The target is a bacterial DUF5615 domain-containing protein.

Target sequence: MKFKIDENLPIEVAKLLQQVGYDAATVYEQNLAGTADQNIAVVCQTEERIVVTLDMDFADIRAYPPAEYPGIIVMRLKRQDKLHVMNIVNRWIKALPESTVAGQLWIVDERQIRIRGAT

Starting binder sequence: QLNREDWEIIPFALPDPFLPAEIYLELLKQGLGRELRAQYGSDPIVRRFLDELKAAKTDEERRAAARRFEERLAERRRRQ

Modelled complex:
């Protein structure tokens, strides 16, 4: 599994995934013209990377049909401070060995993972 | 065949607020020690780790504290 960490997430999210053996990269400094969510989505398709984001726009299955992506993980959290985000990431990482993620939408909150999509 | 409108639910099995020791060390290097203590310091395993890191004077001592932290977490997980 390969991951792309959205620019609004702490870079430590990528480090955490790397420590457990996954290829994880951040969206960083090199701004492309029109940095919109659609641009990140195209990059994830091209690189075959699961997108990890706080942006609920990625949960719109009409805009981002899950079957067209390597995987979409959207965290819908009550708090978005770094330490809370890192705690929640650490919890859903434990589900990855038994999961496919490809073609799926994951909506993660403080209590659970909700999964929608093929396979 | 997956149902098109259905959601599969995976509840989190345990509340596990613990990050790997290496991530705690990284966050401390960024000056987040006060926030880490405020957020997680009520847990005795985390509090002890943070106290040992505050007392540590060498990188070797920090690594030793990290190993003890991971051992204490592993023991707690086996007892649960």

Every structure and every change in binding described here comes from computation, not from measurement.

What does the substitution P15A do to predicted binding?

Result: Nothing. P15, in a binder loop, only grazes the target's R91, and alanine makes no lasting contact. There seems to be little to lose here, and the starting design stays.

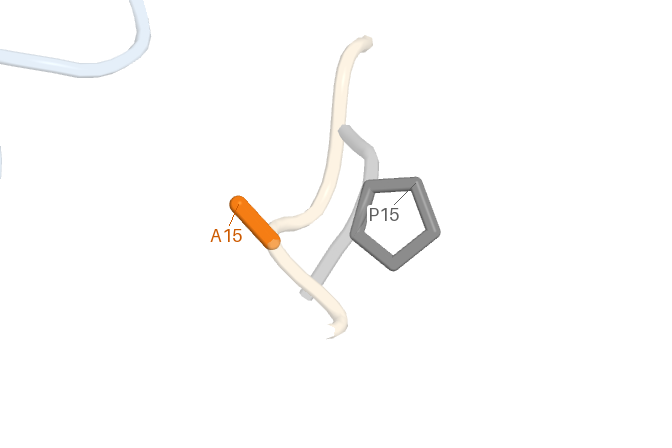
P15A, with the old binder overlaid on the new pose and no target residue near enough to draw; close-ups show the old side chain in gray, the new in orange and any target residues in blue. These views use one predicted model apiece and draw its polar contacts as dashes; the description keeps to bonds found in a majority of the models.

Can you tell whether V46A damages the interface?

Result: No, it likely benefits binding. Neither valine nor alanine at this position in the binder's third helix keeps contact with the target. Elsewhere, binder D16 gains a salt bridge with target R91, while binder P17 gains a backbone hydrogen bond to target N90 and rests against K94. The smaller side chain may let the loop settle differently, an indirect effect at most. V46A is carried forward.

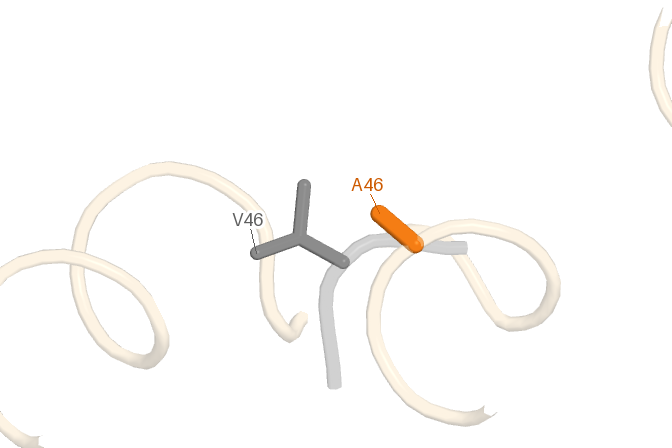
V46A, with no target residue close enough to be drawn.

Suppose F18P is introduced. What happens to binding?

Result: It likely improves greatly. Both residues at this loop position hydrogen-bond to the target's N90 through the backbone, so the contacts do not explain the gain. Proline restricts backbone motion and may hold the loop in a shape that suits the target. F18P joins V46A in the best design so far.

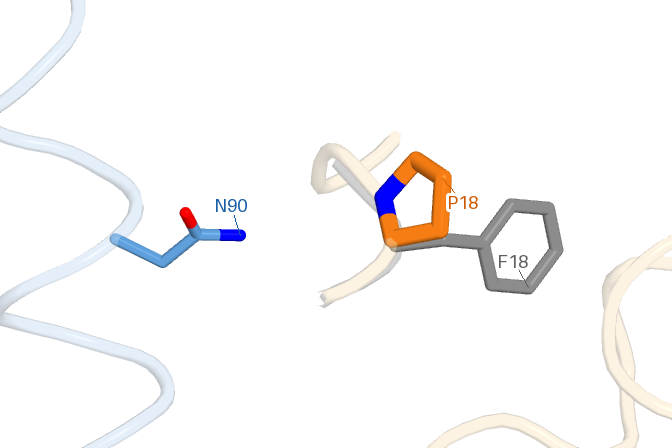
F18P beside target N90.

Which word describes the predicted effect of A13S on binding?

Result: Neutral. Neither alanine nor serine at this loop position has a steady contact with the target, so the added hydroxyl apparently finds no partner there. Alanine stays.

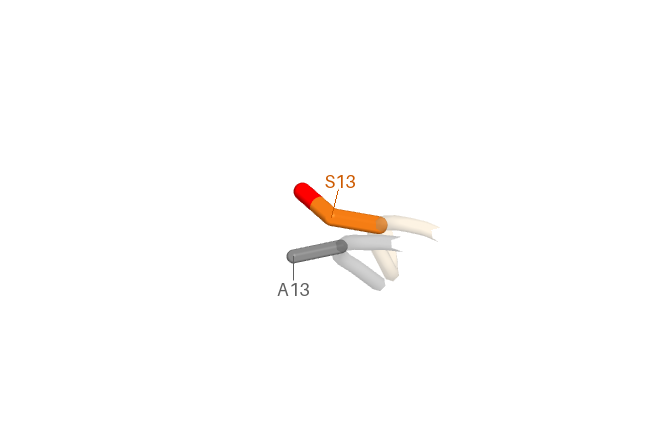
A13S, with no target residue within drawing range.

Does L32D harm the interface?

Result: Yes, binding likely suffers. Leucine, in the binder's second helix, only brushes the target's K82, and aspartate does the same without forming a salt bridge. Binder E26 gains contact with target K15, but binder P17 loses its packing against target N90. Replacing a hydrophobic residue with a charged one that favors helices less may unsettle the binder itself. Leucine stays.

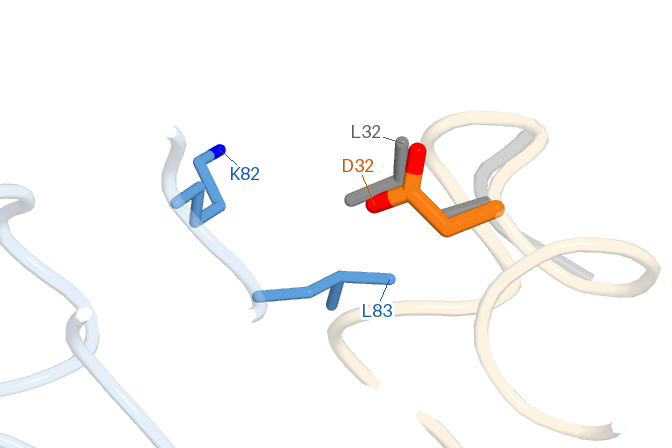
L32D near target K82 and L83.

What happens if I23M is introduced?

Result: Probably little changes. Isoleucine, in the binder's first helix, lies against the target's K15, L16 and Q19. The longer methionine keeps those neighbors, reaches E12 and M86, and adds a backbone hydrogen bond to Q19. Its flexibility may offset the extra reach, since more contact brings no predicted advantage. Isoleucine stays.

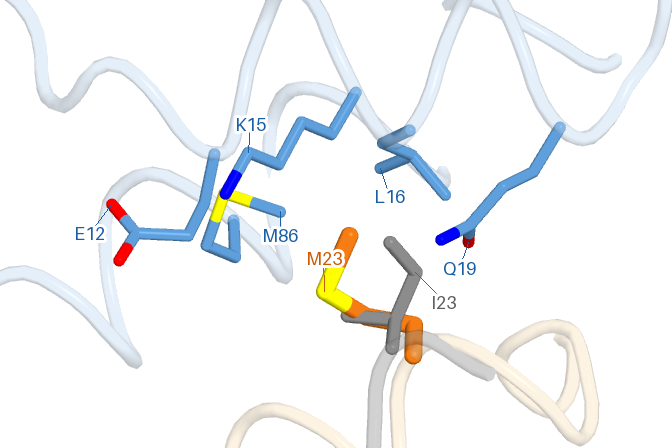
I23M among target E12, K15, L16, Q19 and M86.

How would you sum up the predicted effect of P18E on binding?

Result: A steep decline. Glutamate keeps the loop's backbone hydrogen bond to the target's N90, just as phenylalanine and proline do. That bond cannot account for the differences among them, which supports the inference that proline matters by constraining the loop. Proline stays.

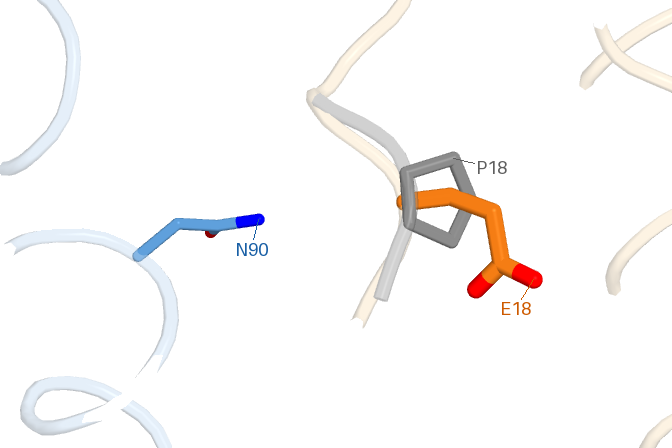
P18E beside target N90.

Would L36V damage the interface?

Result: Yes, binding is expected to weaken. From the binder's second helix, both leucine and valine touch the target's L83. Binder D16 gains packing against target R91, while binder P17 loses it against target N90. Valine is shorter and branches next to the backbone, so it may suit both the helix and this hydrophobic contact less well. Leucine stays.

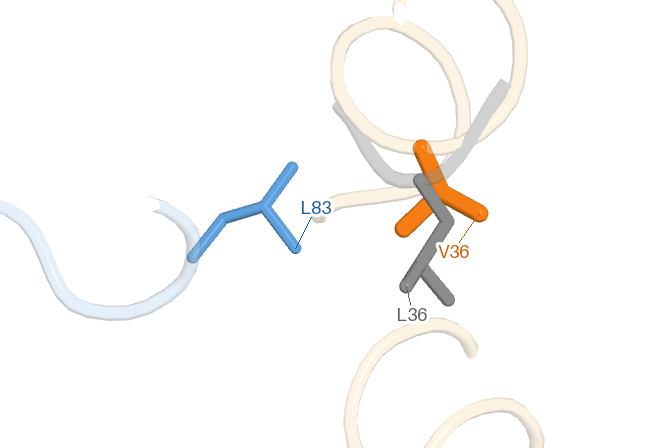
L36V against target L83.

Suppose the binder carries P11Y. How does binding respond?

Result: It probably stays about the same. Proline, in the binder's strand, lightly touches the target's R111 and Q112, whereas tyrosine lies against Q112. A ring laid on this polar side chain seems to add little, and the substitution is not kept.

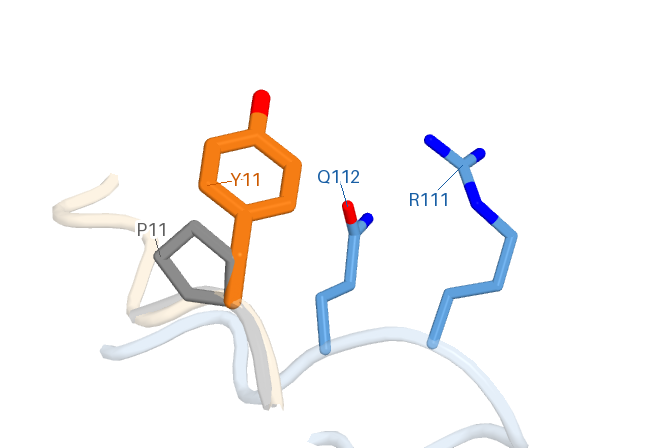
P11Y near target R111 and Q112.

What is the predicted consequence of E8G for binding?

Result: None. This strand residue forms a backbone-to-backbone hydrogen bond with the target's I115, and glycine keeps it. Binder I10 also gains contact with target I113. Strand pairing uses main-chain atoms, which probably explains why the side chain can go. With no gain, glutamate stays.

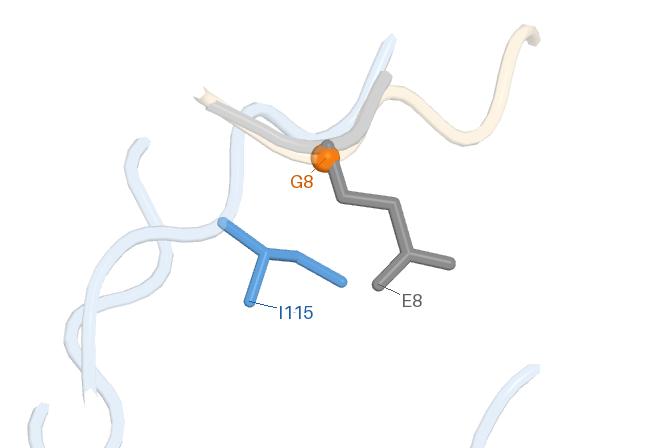
E8G alongside target I115.

Can you say whether F12N hurts the interface?

Result: Yes, binding likely suffers. Phenylalanine, in the loop just after the binder's strand, nestles among the target's R91, W92, V108, E110, R111, Q112 and I113. Asparagine retains the backbone pairing with R111 and adds hydrogen bonds to R91 and the backbone of D109, while binder D16 gains contact with target N87. But packing against W92, V108, E110 and R111 is lost. Polar bonds apparently cannot replace a ring in this partly hydrophobic pocket. Phenylalanine stays.

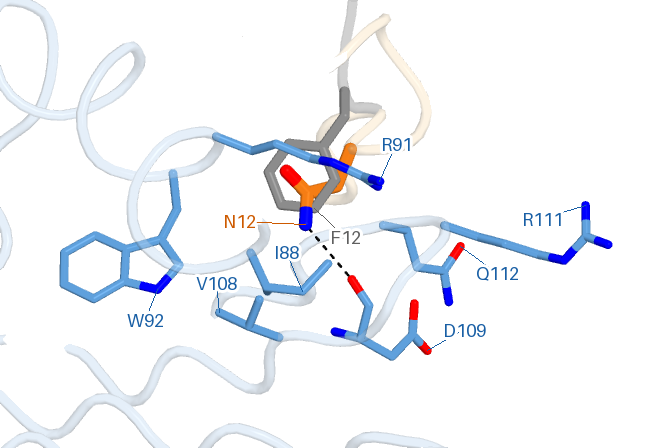
F12N amid target I88, R91, W92, V108, D109, R111 and Q112.

What becomes of binding if W7M is introduced?

Result: Probably very little changes. Tryptophan, in the loop before the binder's strand, spreads across the target's I107, R114, I115 and R116, while methionine only skims I115. Binder I10 gains contact with target I113, which may compensate, or this patch may contribute less than its size suggests. The substitution is not kept.

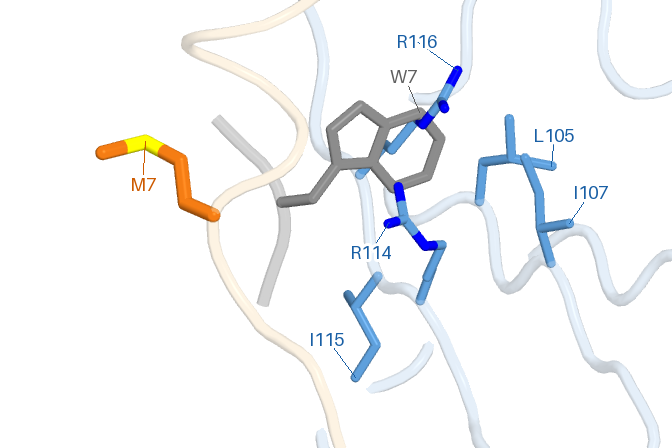
W7M near target L105, I107, R114, I115 and R116.

What is the short verdict on L19Y and predicted binding?

Result: A sharp decline. Leucine, in the loop leading into the binder's first helix, sits against the target's L16 and N90. Tyrosine merely grazes target N87, and the pose shifts. Binder E26 gains salt bridges with target R91 and K94, and binder L14 meets N87. However, binder F12 loses target W92, D16 loses its salt bridge with R91, and P17 loses its hydrogen bond to N90. The bulkier ring probably does not fit where leucine does. Leucine stays.

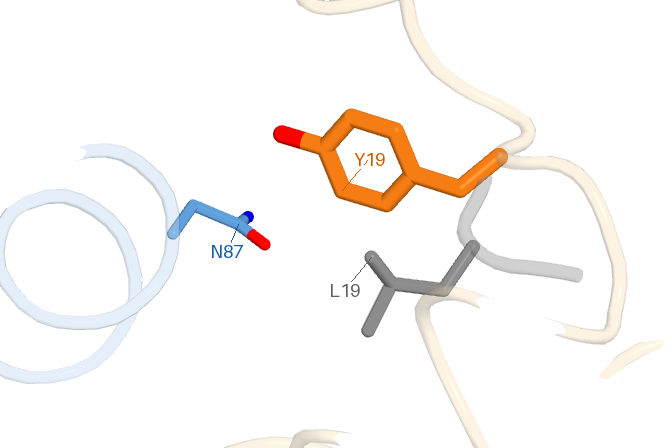
L19Y near target N87, with the old binder overlaid on the new pose.

Is L27V damaging to the interface?

Result: Yes, binding likely suffers badly. Leucine, in the binder's first helix, has only glancing contact with the target's E12, K82 and L83, while valine settles against L83. Binder L2 gains contact with target I61, and binder I23 loses target Q19. These changes hardly explain so large a drop. As at position 36, valine may disturb the helix or its packing. Leucine stays.

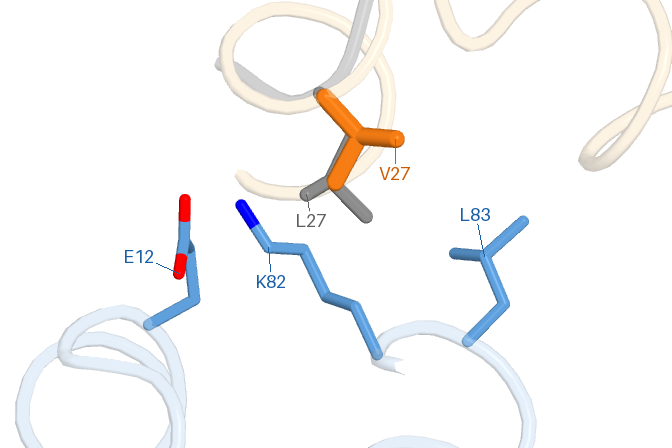
L27V near target E12, K82 and L83.

Suppose L14G is introduced. What happens to binding?

Result: It likely improves. Leucine at this loop position has no steady target contact, but glycine hydrogen-bonds to the target's R91 through its backbone. Binder A13 gains a similar bond to R91, while binder D16 and I10 gain contact with target N87 and I113, respectively. Glycine allows backbone angles that other residues resist, which may let the loop wrap around the arginine. L14G joins V46A and F18P in the best design so far.

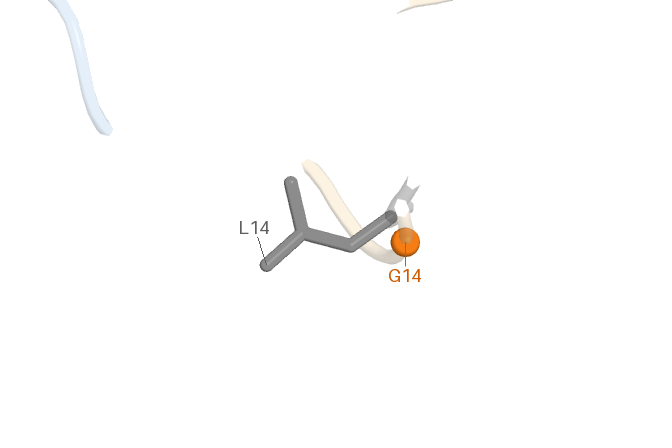
L14G, with no target residue close enough to be drawn.

How would you briefly describe the predicted effect of F12D on binding?

Result: A large decline. Aspartate forms a salt bridge with the target's R91 and keeps the backbone pairing with R111, but gives up the ring's contacts with W92, V108, E110, Q112 and I113. Binder A13 and G14 lose their bonds to R91, and binder E8 loses its packing against target I115, though binder W7 gains target L105. As with asparagine, a small polar side chain probably leaves the pocket underfilled, and burying a charge may cost more still. Phenylalanine stays.

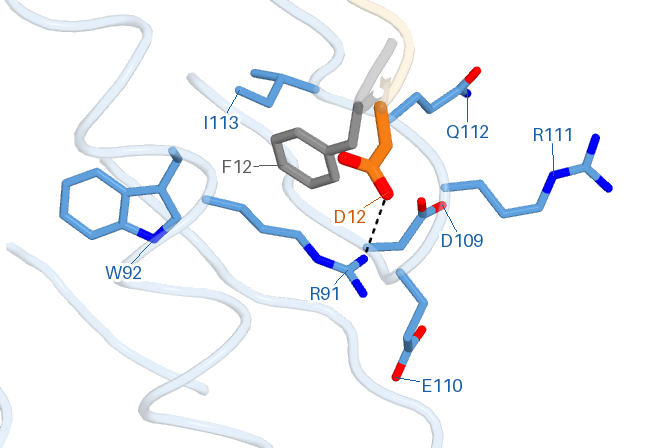
F12D amid target R91, W92, D109, E110, R111, Q112 and I113.

The best design overall carries V46A, F18P and L14G. It is predicted to bind far better than the starting design, with a confidently modelled interface.

Final binder sequence: QLNREDWEIIPFAGPDPPLPAEIYLELLKQGLGRELRAQYGSDPIARRFLDELKAAKTDEERRAAARRFEERLAERRRRQ

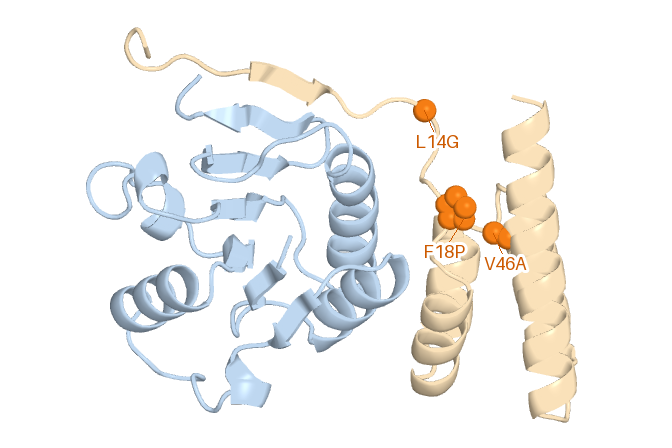
The whole final complex, with the target in pale blue, the binder in pale orange and the side chains that differ from the start as orange spheres.

What, then, does this target want from a binder? The predictions favor a strand that pairs with the target's R111, I113 and I115 through the backbone of binder residues 12, 10 and 8. They favor a large hydrophobic side chain at position 12, here phenylalanine, filling the pocket by target W92, V108 and I113. Side chains at binder positions 7, 8 and 11 appear more forgiving.

In the following loop, the predictions favor shape: glycine at 14 and proline at 18, with backbone hydrogen bonds to target R91 and N90 and a salt bridge from binder D16 to R91. Alanine at 46 seems to help from a distance.

Along the binder's helices and the approach to them, the predictions favor leucine at 19 against target L16 and N90, isoleucine or methionine at 23, leucine at 36 against target L83, and leucine at 27 and 32 despite their slight contact. They count against small polar or acidic residues at 12, glutamate at 18, tyrosine at 19, aspartate at 32 and valine at 27 or 36, even when such a substitution brings a new hydrogen bond or salt bridge.